# Exploring a minibinder's interface with a DUF2344 protein

The starting design was a helical minibinder of 89 residues, modelled against a DUF2344 domain-containing protein.

Target sequence: MKIRMKFSKQGPLKFIGHLDIMRYFQKVMRRADVDIRYSEGFSPHQIMSFASPLGVGILSNGEYVDIEVNSTKDSKTMIEQINRENAEGFCVLSYRKLDDSVKNAMSQVAAADYTMWFREGYEPEDVPRFMKNLLAFCHSDKIEIVKKTKKGQKAMDLRPCIYEVRLTDDNTGIFMKVSSGSTANVKPEQVVGAYYESIGMEYPAFAFQIQREEVYADEGNDASDESDGGAPGGSHKFVPLEEYGAEIE

Starting binder sequence: MKNYFKIQIEQLKKFIIKYLEENGLKPIPATVALLLEELGVKISADEFEKMTDEEIDEEIRKSMKTPEFQKAWRNIKKVLGLSDEDLKR

The binder met the target mainly through helices 1, 2 and 5. On helix 1, Y19 lay against target F15 and D20, and N23 touched target V56. Helix 2 ran from target F206 and R119 to K14 and F15, and K42 in the following loop formed a salt bridge with target E120. On helix 5, K71 and N75 engaged target E88, while V79 and L80 sat on a largely hydrophobic patch around target I16.

Every structure and outcome here was computed, with each verdict resting on a prediction of the interface and none on an assay. Each design made one substitution in the incumbent, meaning the best design so far.

## Helix 5 beside target E88

The first design, N75Y, was predicted to destabilize the complex. The binder's asparagine had rested against target E88 and hydrogen-bonded to its backbone. With tyrosine there, the binder could no longer be placed reliably on the target. The long aromatic side chain may have been too large for the site.

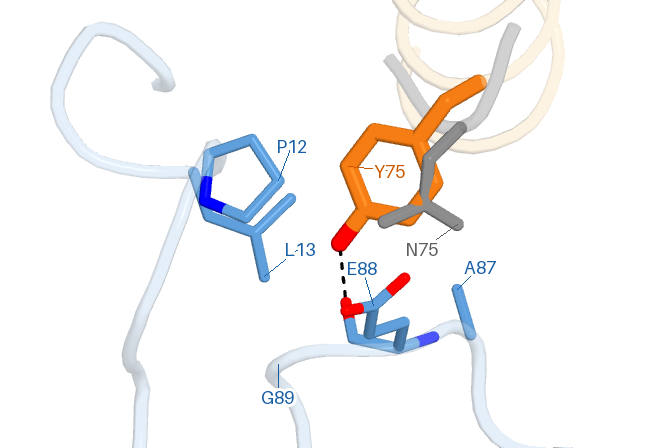
N75Y near target P12, L13, A87, E88 and G89, with the old side chain in gray, the new one in orange and target residues in blue. Each close-up shows one of several predicted models, with close polar atoms joined by dashes; the text goes by what most predictions agree on, which may be fewer bonds.

A smaller ring at the same position, N75H, was expected to neither help nor hurt. Histidine kept the hydrogen bond to the target E88 backbone and extended its packing to P12, L13 and A87. Elsewhere, binder K71 lost its salt bridge with E88, and V79 lost contact with target F90. The gains and losses may have cancelled, and the starting design remained the incumbent.

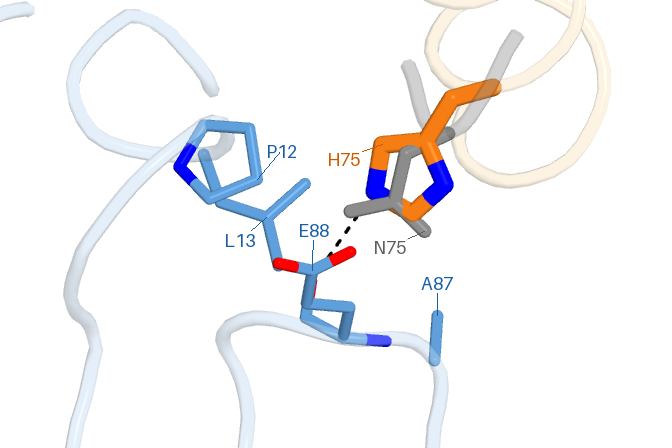
N75H alongside target P12, L13, A87 and E88.

## Helices 1 and 2 around target F206 and F15

On helix 2, T31N left the predicted stability about the same and was not kept. Threonine had leaned on the ring of target F206, whereas the more polar asparagine found no lasting partner. This suggested that the threonine's contact contributed little.

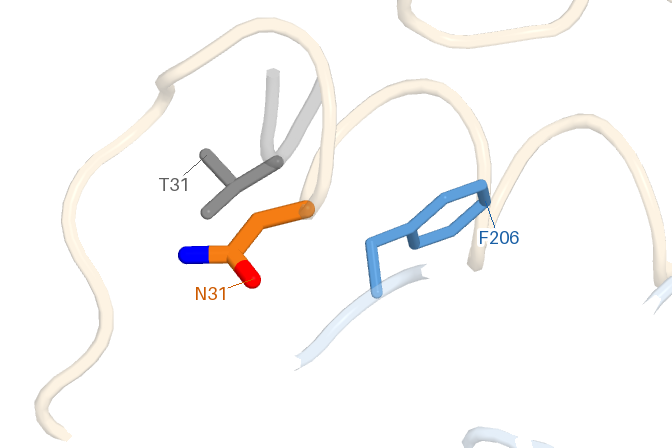
T31N with target F206.

Y19E, on helix 1, was expected to hurt. The tyrosine had packed against target F15 and D20 while hydrogen-bonding to D20 and the backbone of G17. The glutamate design had no dependable bound arrangement, plausibly because it gave up nonpolar surface and brought a negative charge close to the acidic D20.

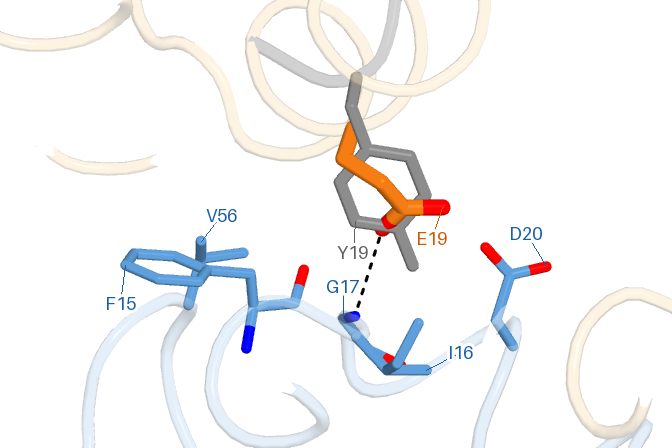
Y19E among target F15, I16, G17, D20 and V56.

## The edge of helix 2 and the outlying helix 6

With L39F on helix 2, the complex was predicted to be about as stable as before. Neither leucine nor the larger phenylalanine touched the target consistently, so the added aromatic surface apparently went unused. Binder L34 also lost its contact with target R119. The incumbent kept its leucine.

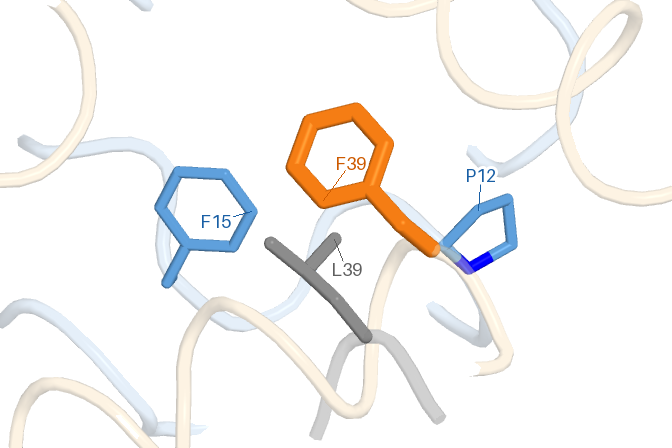
L39F near target P12 and F15.

K88F, on the binder's helix 6, was expected to make little difference. This position lay away from the target, and replacing a positive charge with an aromatic ring created no contact. Binder L34 again slipped off target R119 at no evident cost, and the substitution was set aside.

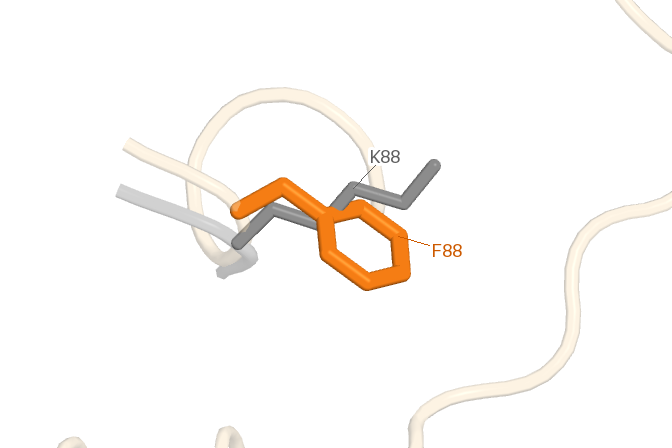
K88F on the binder, with no target residue near enough to draw.

## Nonpolar side chains of helices 5 and 2

The next design carried L80K on helix 5 and was predicted to destabilize the complex. Leucine had nestled against target I16 and D20. Although lysine might in principle pair with that aspartate, no convincing bound structure emerged. The site seemed to favor leucine's branched, nonpolar tip over a complementary charge.

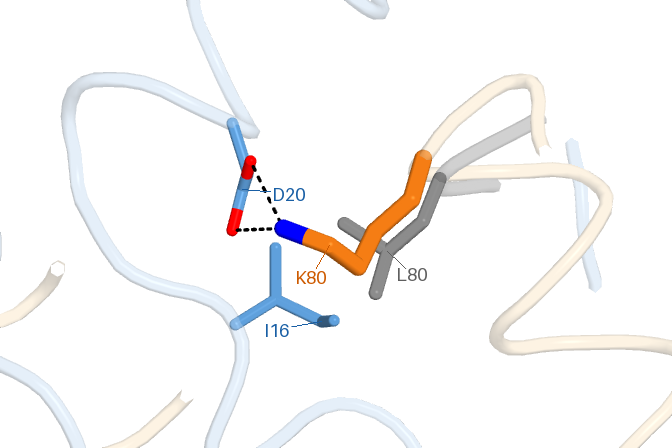
L80K beside target I16 and D20.

One residue earlier, V79S was expected to hurt. Valine had sat in a hydrophobic cluster formed by target L13, I16, Y24 and F90, and with serine the binder's placement became uncertain. A small hydroxyl-bearing side chain would cover less of that cluster and be harder to bury, a likely reason for the loss.

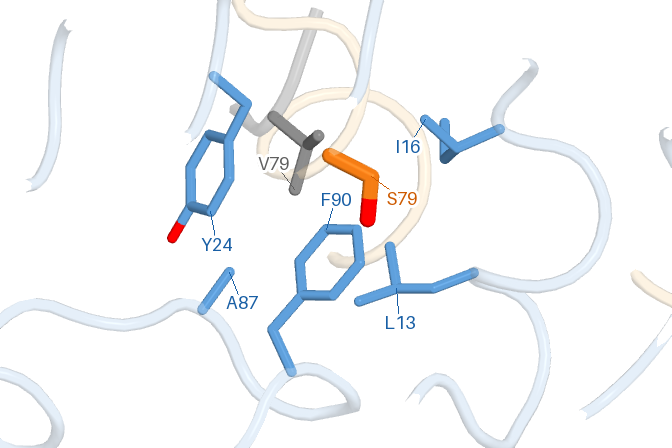
V79S, laid onto the earlier design's pose, with target L13, I16, Y24, A87 and F90.

A less stable complex was also predicted for L34D on helix 2. Leucine had packed against target R119 and F206, but the aspartate design could not be docked with confidence. The nearby arginine offered a possible charge partner, yet a short carboxylate side chain probably made a poor replacement for leucine against the F206 ring.

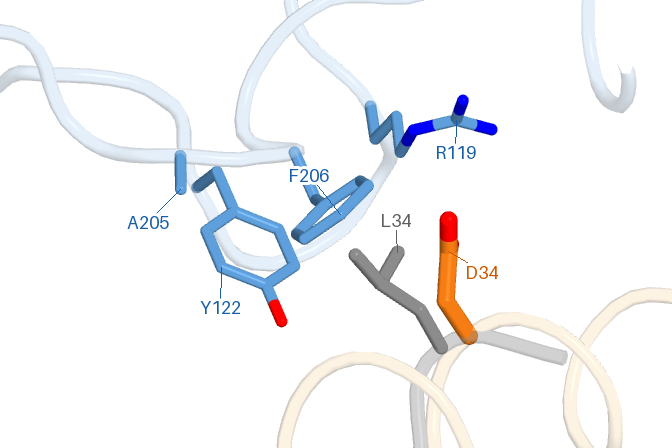
L34D, superimposed on the earlier design's pose, with target R119, Y122, A205 and F206.

Next door, L35V was predicted to neither stabilize nor destabilize the complex. Valine lay against target F15 just as leucine had, so a somewhat shorter hydrophobic side chain appeared sufficient. With nothing gained, the starting design stayed the incumbent.

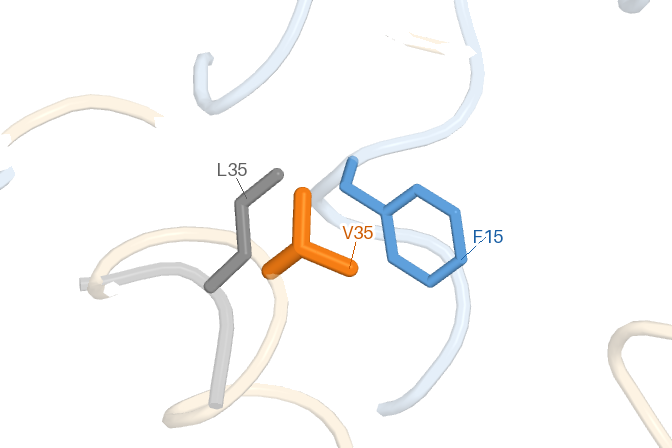
L35V next to target F15.

## Helices 1 and 5 along target P12 to D20

Back on helix 1, Y19L was expected to hurt. Leucine could not form tyrosine's hydrogen bonds to target G17 and D20, and no trustworthy structure showed whether it still reached target F15. Hydrophobic character alone did not seem to be enough at this position.

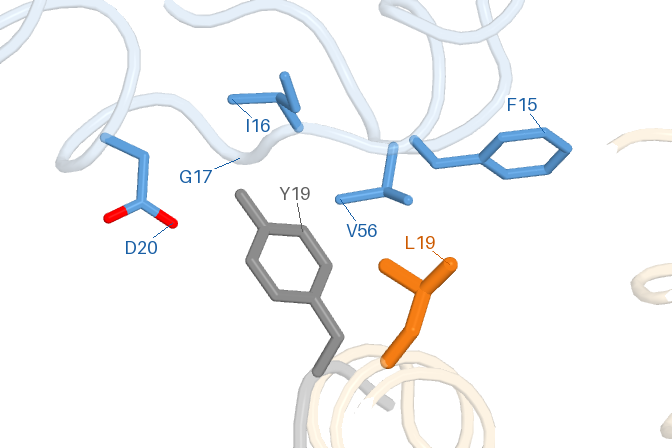
Y19L with target F15, I16, G17, D20 and V56.

A72W, on helix 5, was predicted to destabilize the complex. Alanine had made no persistent target contact, and the tryptophan design had no well-defined position, so the contacts did not explain the result. One possibility is that the bulky indole had too little room near target P12.

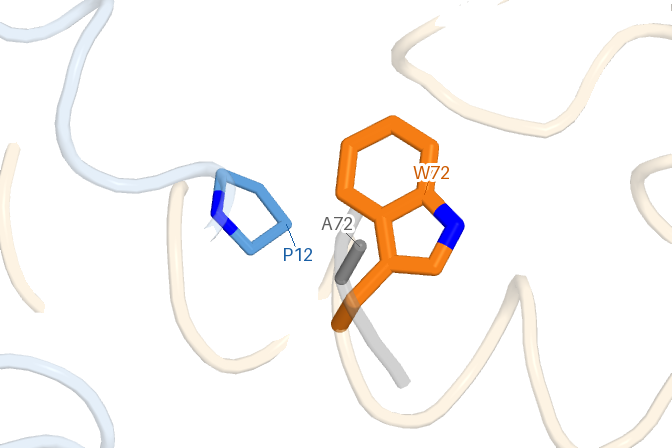
A72W close to target P12.

The L80M design was expected to hurt the complex as well. Leucine's packing against target I16 and D20 gave way to an uncertain binding mode. Methionine is nonpolar and similar in size, but unbranched and more flexible, which suggested that shape mattered here along with hydrophobicity.

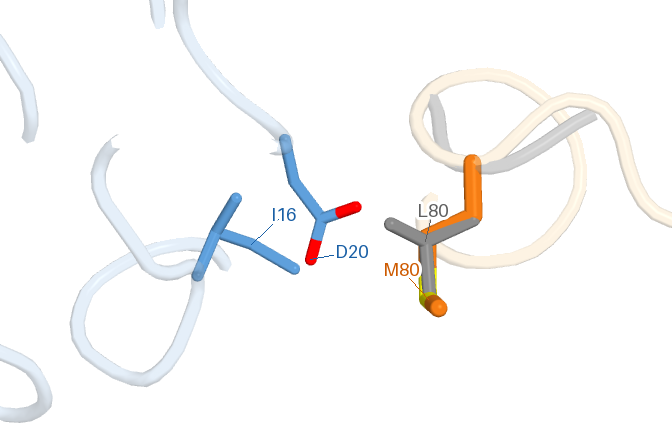
L80M with target I16 and D20.

At the same position, L80Q was predicted to destabilize the complex severely. Glutamine put a polar amide where leucine had met target I16, and the binder again lacked a reliable placement. Lysine, methionine and glutamine all lack leucine's compact, forked hydrocarbon end, which may be what the surface at I16 and D20 required.

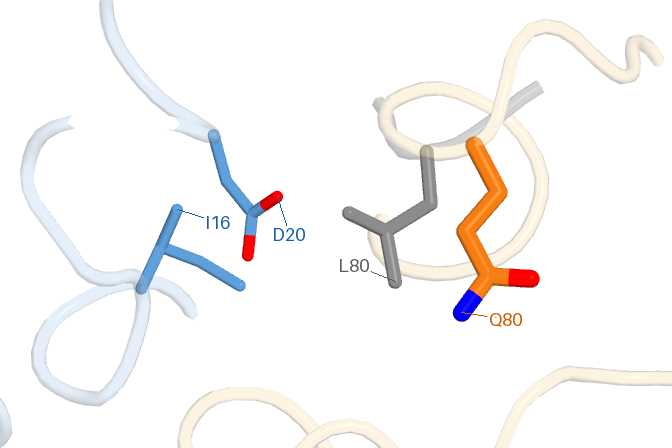
L80Q near target I16 and D20.

Y19D was expected to hurt a great deal. No credible bound structure remained in place of tyrosine's packing and hydrogen bonds. Like glutamate, aspartate could have been repelled by target D20, and its shorter side chain offered even less nonpolar surface to target F15.

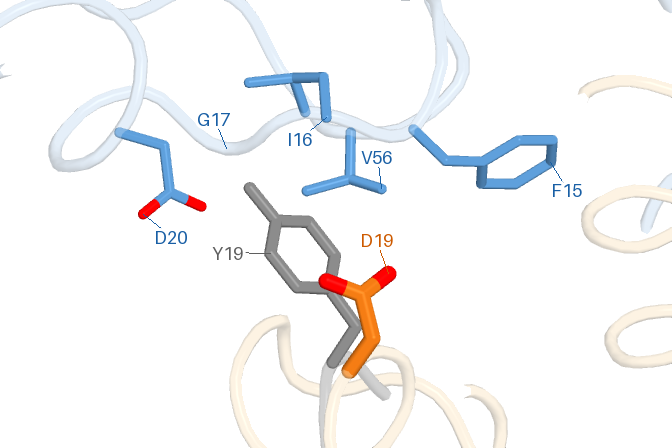
Y19D amid target F15, I16, G17, D20 and V56.

Another substitution there, Y19I, left the predicted stability essentially unchanged. Isoleucine gave up the hydrogen bonds but packed against target F15 and V56. Meanwhile, the binder's own F15 reached target I16, and binder K18 formed a salt bridge with target D20. These new contacts may have compensated, though they did not reveal why isoleucine was tolerated when its isomer leucine was not. The incumbent retained tyrosine.

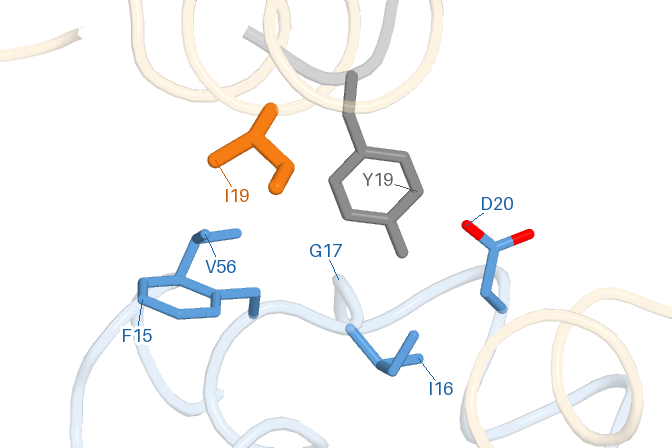
Y19I shown with target F15, I16, G17, D20 and V56.

## Helices 2 and 5 at the target's P12 to F15 helix

E38S, on helix 2, was predicted to stabilize the complex greatly, and this design became the incumbent. Glutamate had lain against target K14 and F15 without forming a salt bridge to the lysine. Serine touched target P12 and F15, while binder L34 gained contacts with target K14 and V56. Removing a long, charged side chain may have let the helix settle more snugly and avoided the cost of partly burying a carboxylate.

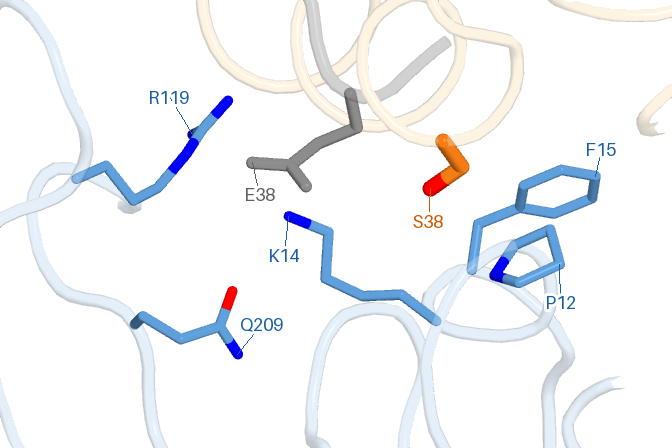
E38S with target P12, K14, F15, R119 and Q209.

Added on top of E38S, N75T on helix 5 was expected to help, and it too was carried forward. Threonine exchanged asparagine's packing and backbone hydrogen bond at target E88 for contact with target L13. Along helix 2, binder A30 now met target F206, S38 met K14, and L39 met F15. In return, binder L25 lost contact with target F206, and L34 let go of K14 and V56. Threonine's small size and methyl group plausibly suited the nonpolar L13, although the wider shift in contacts may also have contributed.

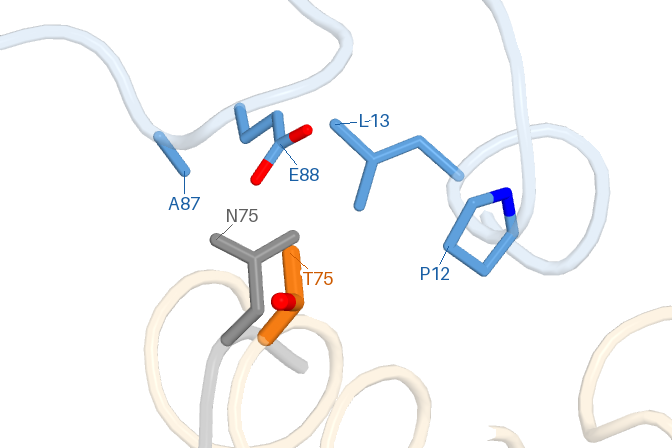
N75T beside target P12, L13, A87 and E88.

## The whole interface

The best design overall combined E38S and N75T. Together they were predicted to stabilize the complex greatly relative to the start, and the interface was modelled with confidence.

Final binder sequence: MKNYFKIQIEQLKKFIIKYLEENGLKPIPATVALLLESLGVKISADEFEKMTDEEIDEEIRKSMKTPEFQKAWRTIKKVLGLSDEDLKR

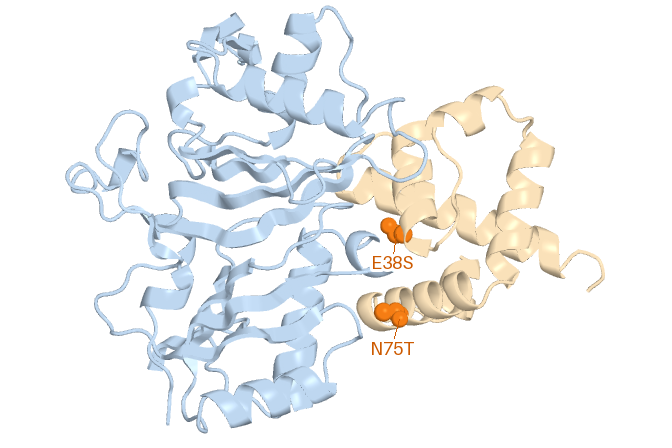
The whole final complex, with the target in pale blue, the binder in pale orange and the side chains from E38S and N75T as orange spheres.

The predictions favored a binder that covered the target's stretch from P12 to D20 with well-fitted, mostly nonpolar side chains. On helix 5, that meant valine at 79 in the cluster of target L13, I16, Y24 and F90, and leucine at 80 against I16, where even methionine fell short. Binder position 19 suited tyrosine, with its packing and hydrogen bonds, or isoleucine with a different set of contacts. On helix 2, leucine at 34 suited target F206, and either leucine or valine at 35 served against target F15.

Close to the target's short P12 to F15 helix, the predictions preferred small, uncharged residues: serine at binder position 38 and threonine at 75. They disfavored acidic residues at 19 and 34, leucine at 19, polar replacements at 79 and 80, and the large rings of tryptophan at 72 and tyrosine at 75. Keeping a fitted hydrophobic contact was expected to serve better than trading it for a charge, even with an opposite charge nearby on the target.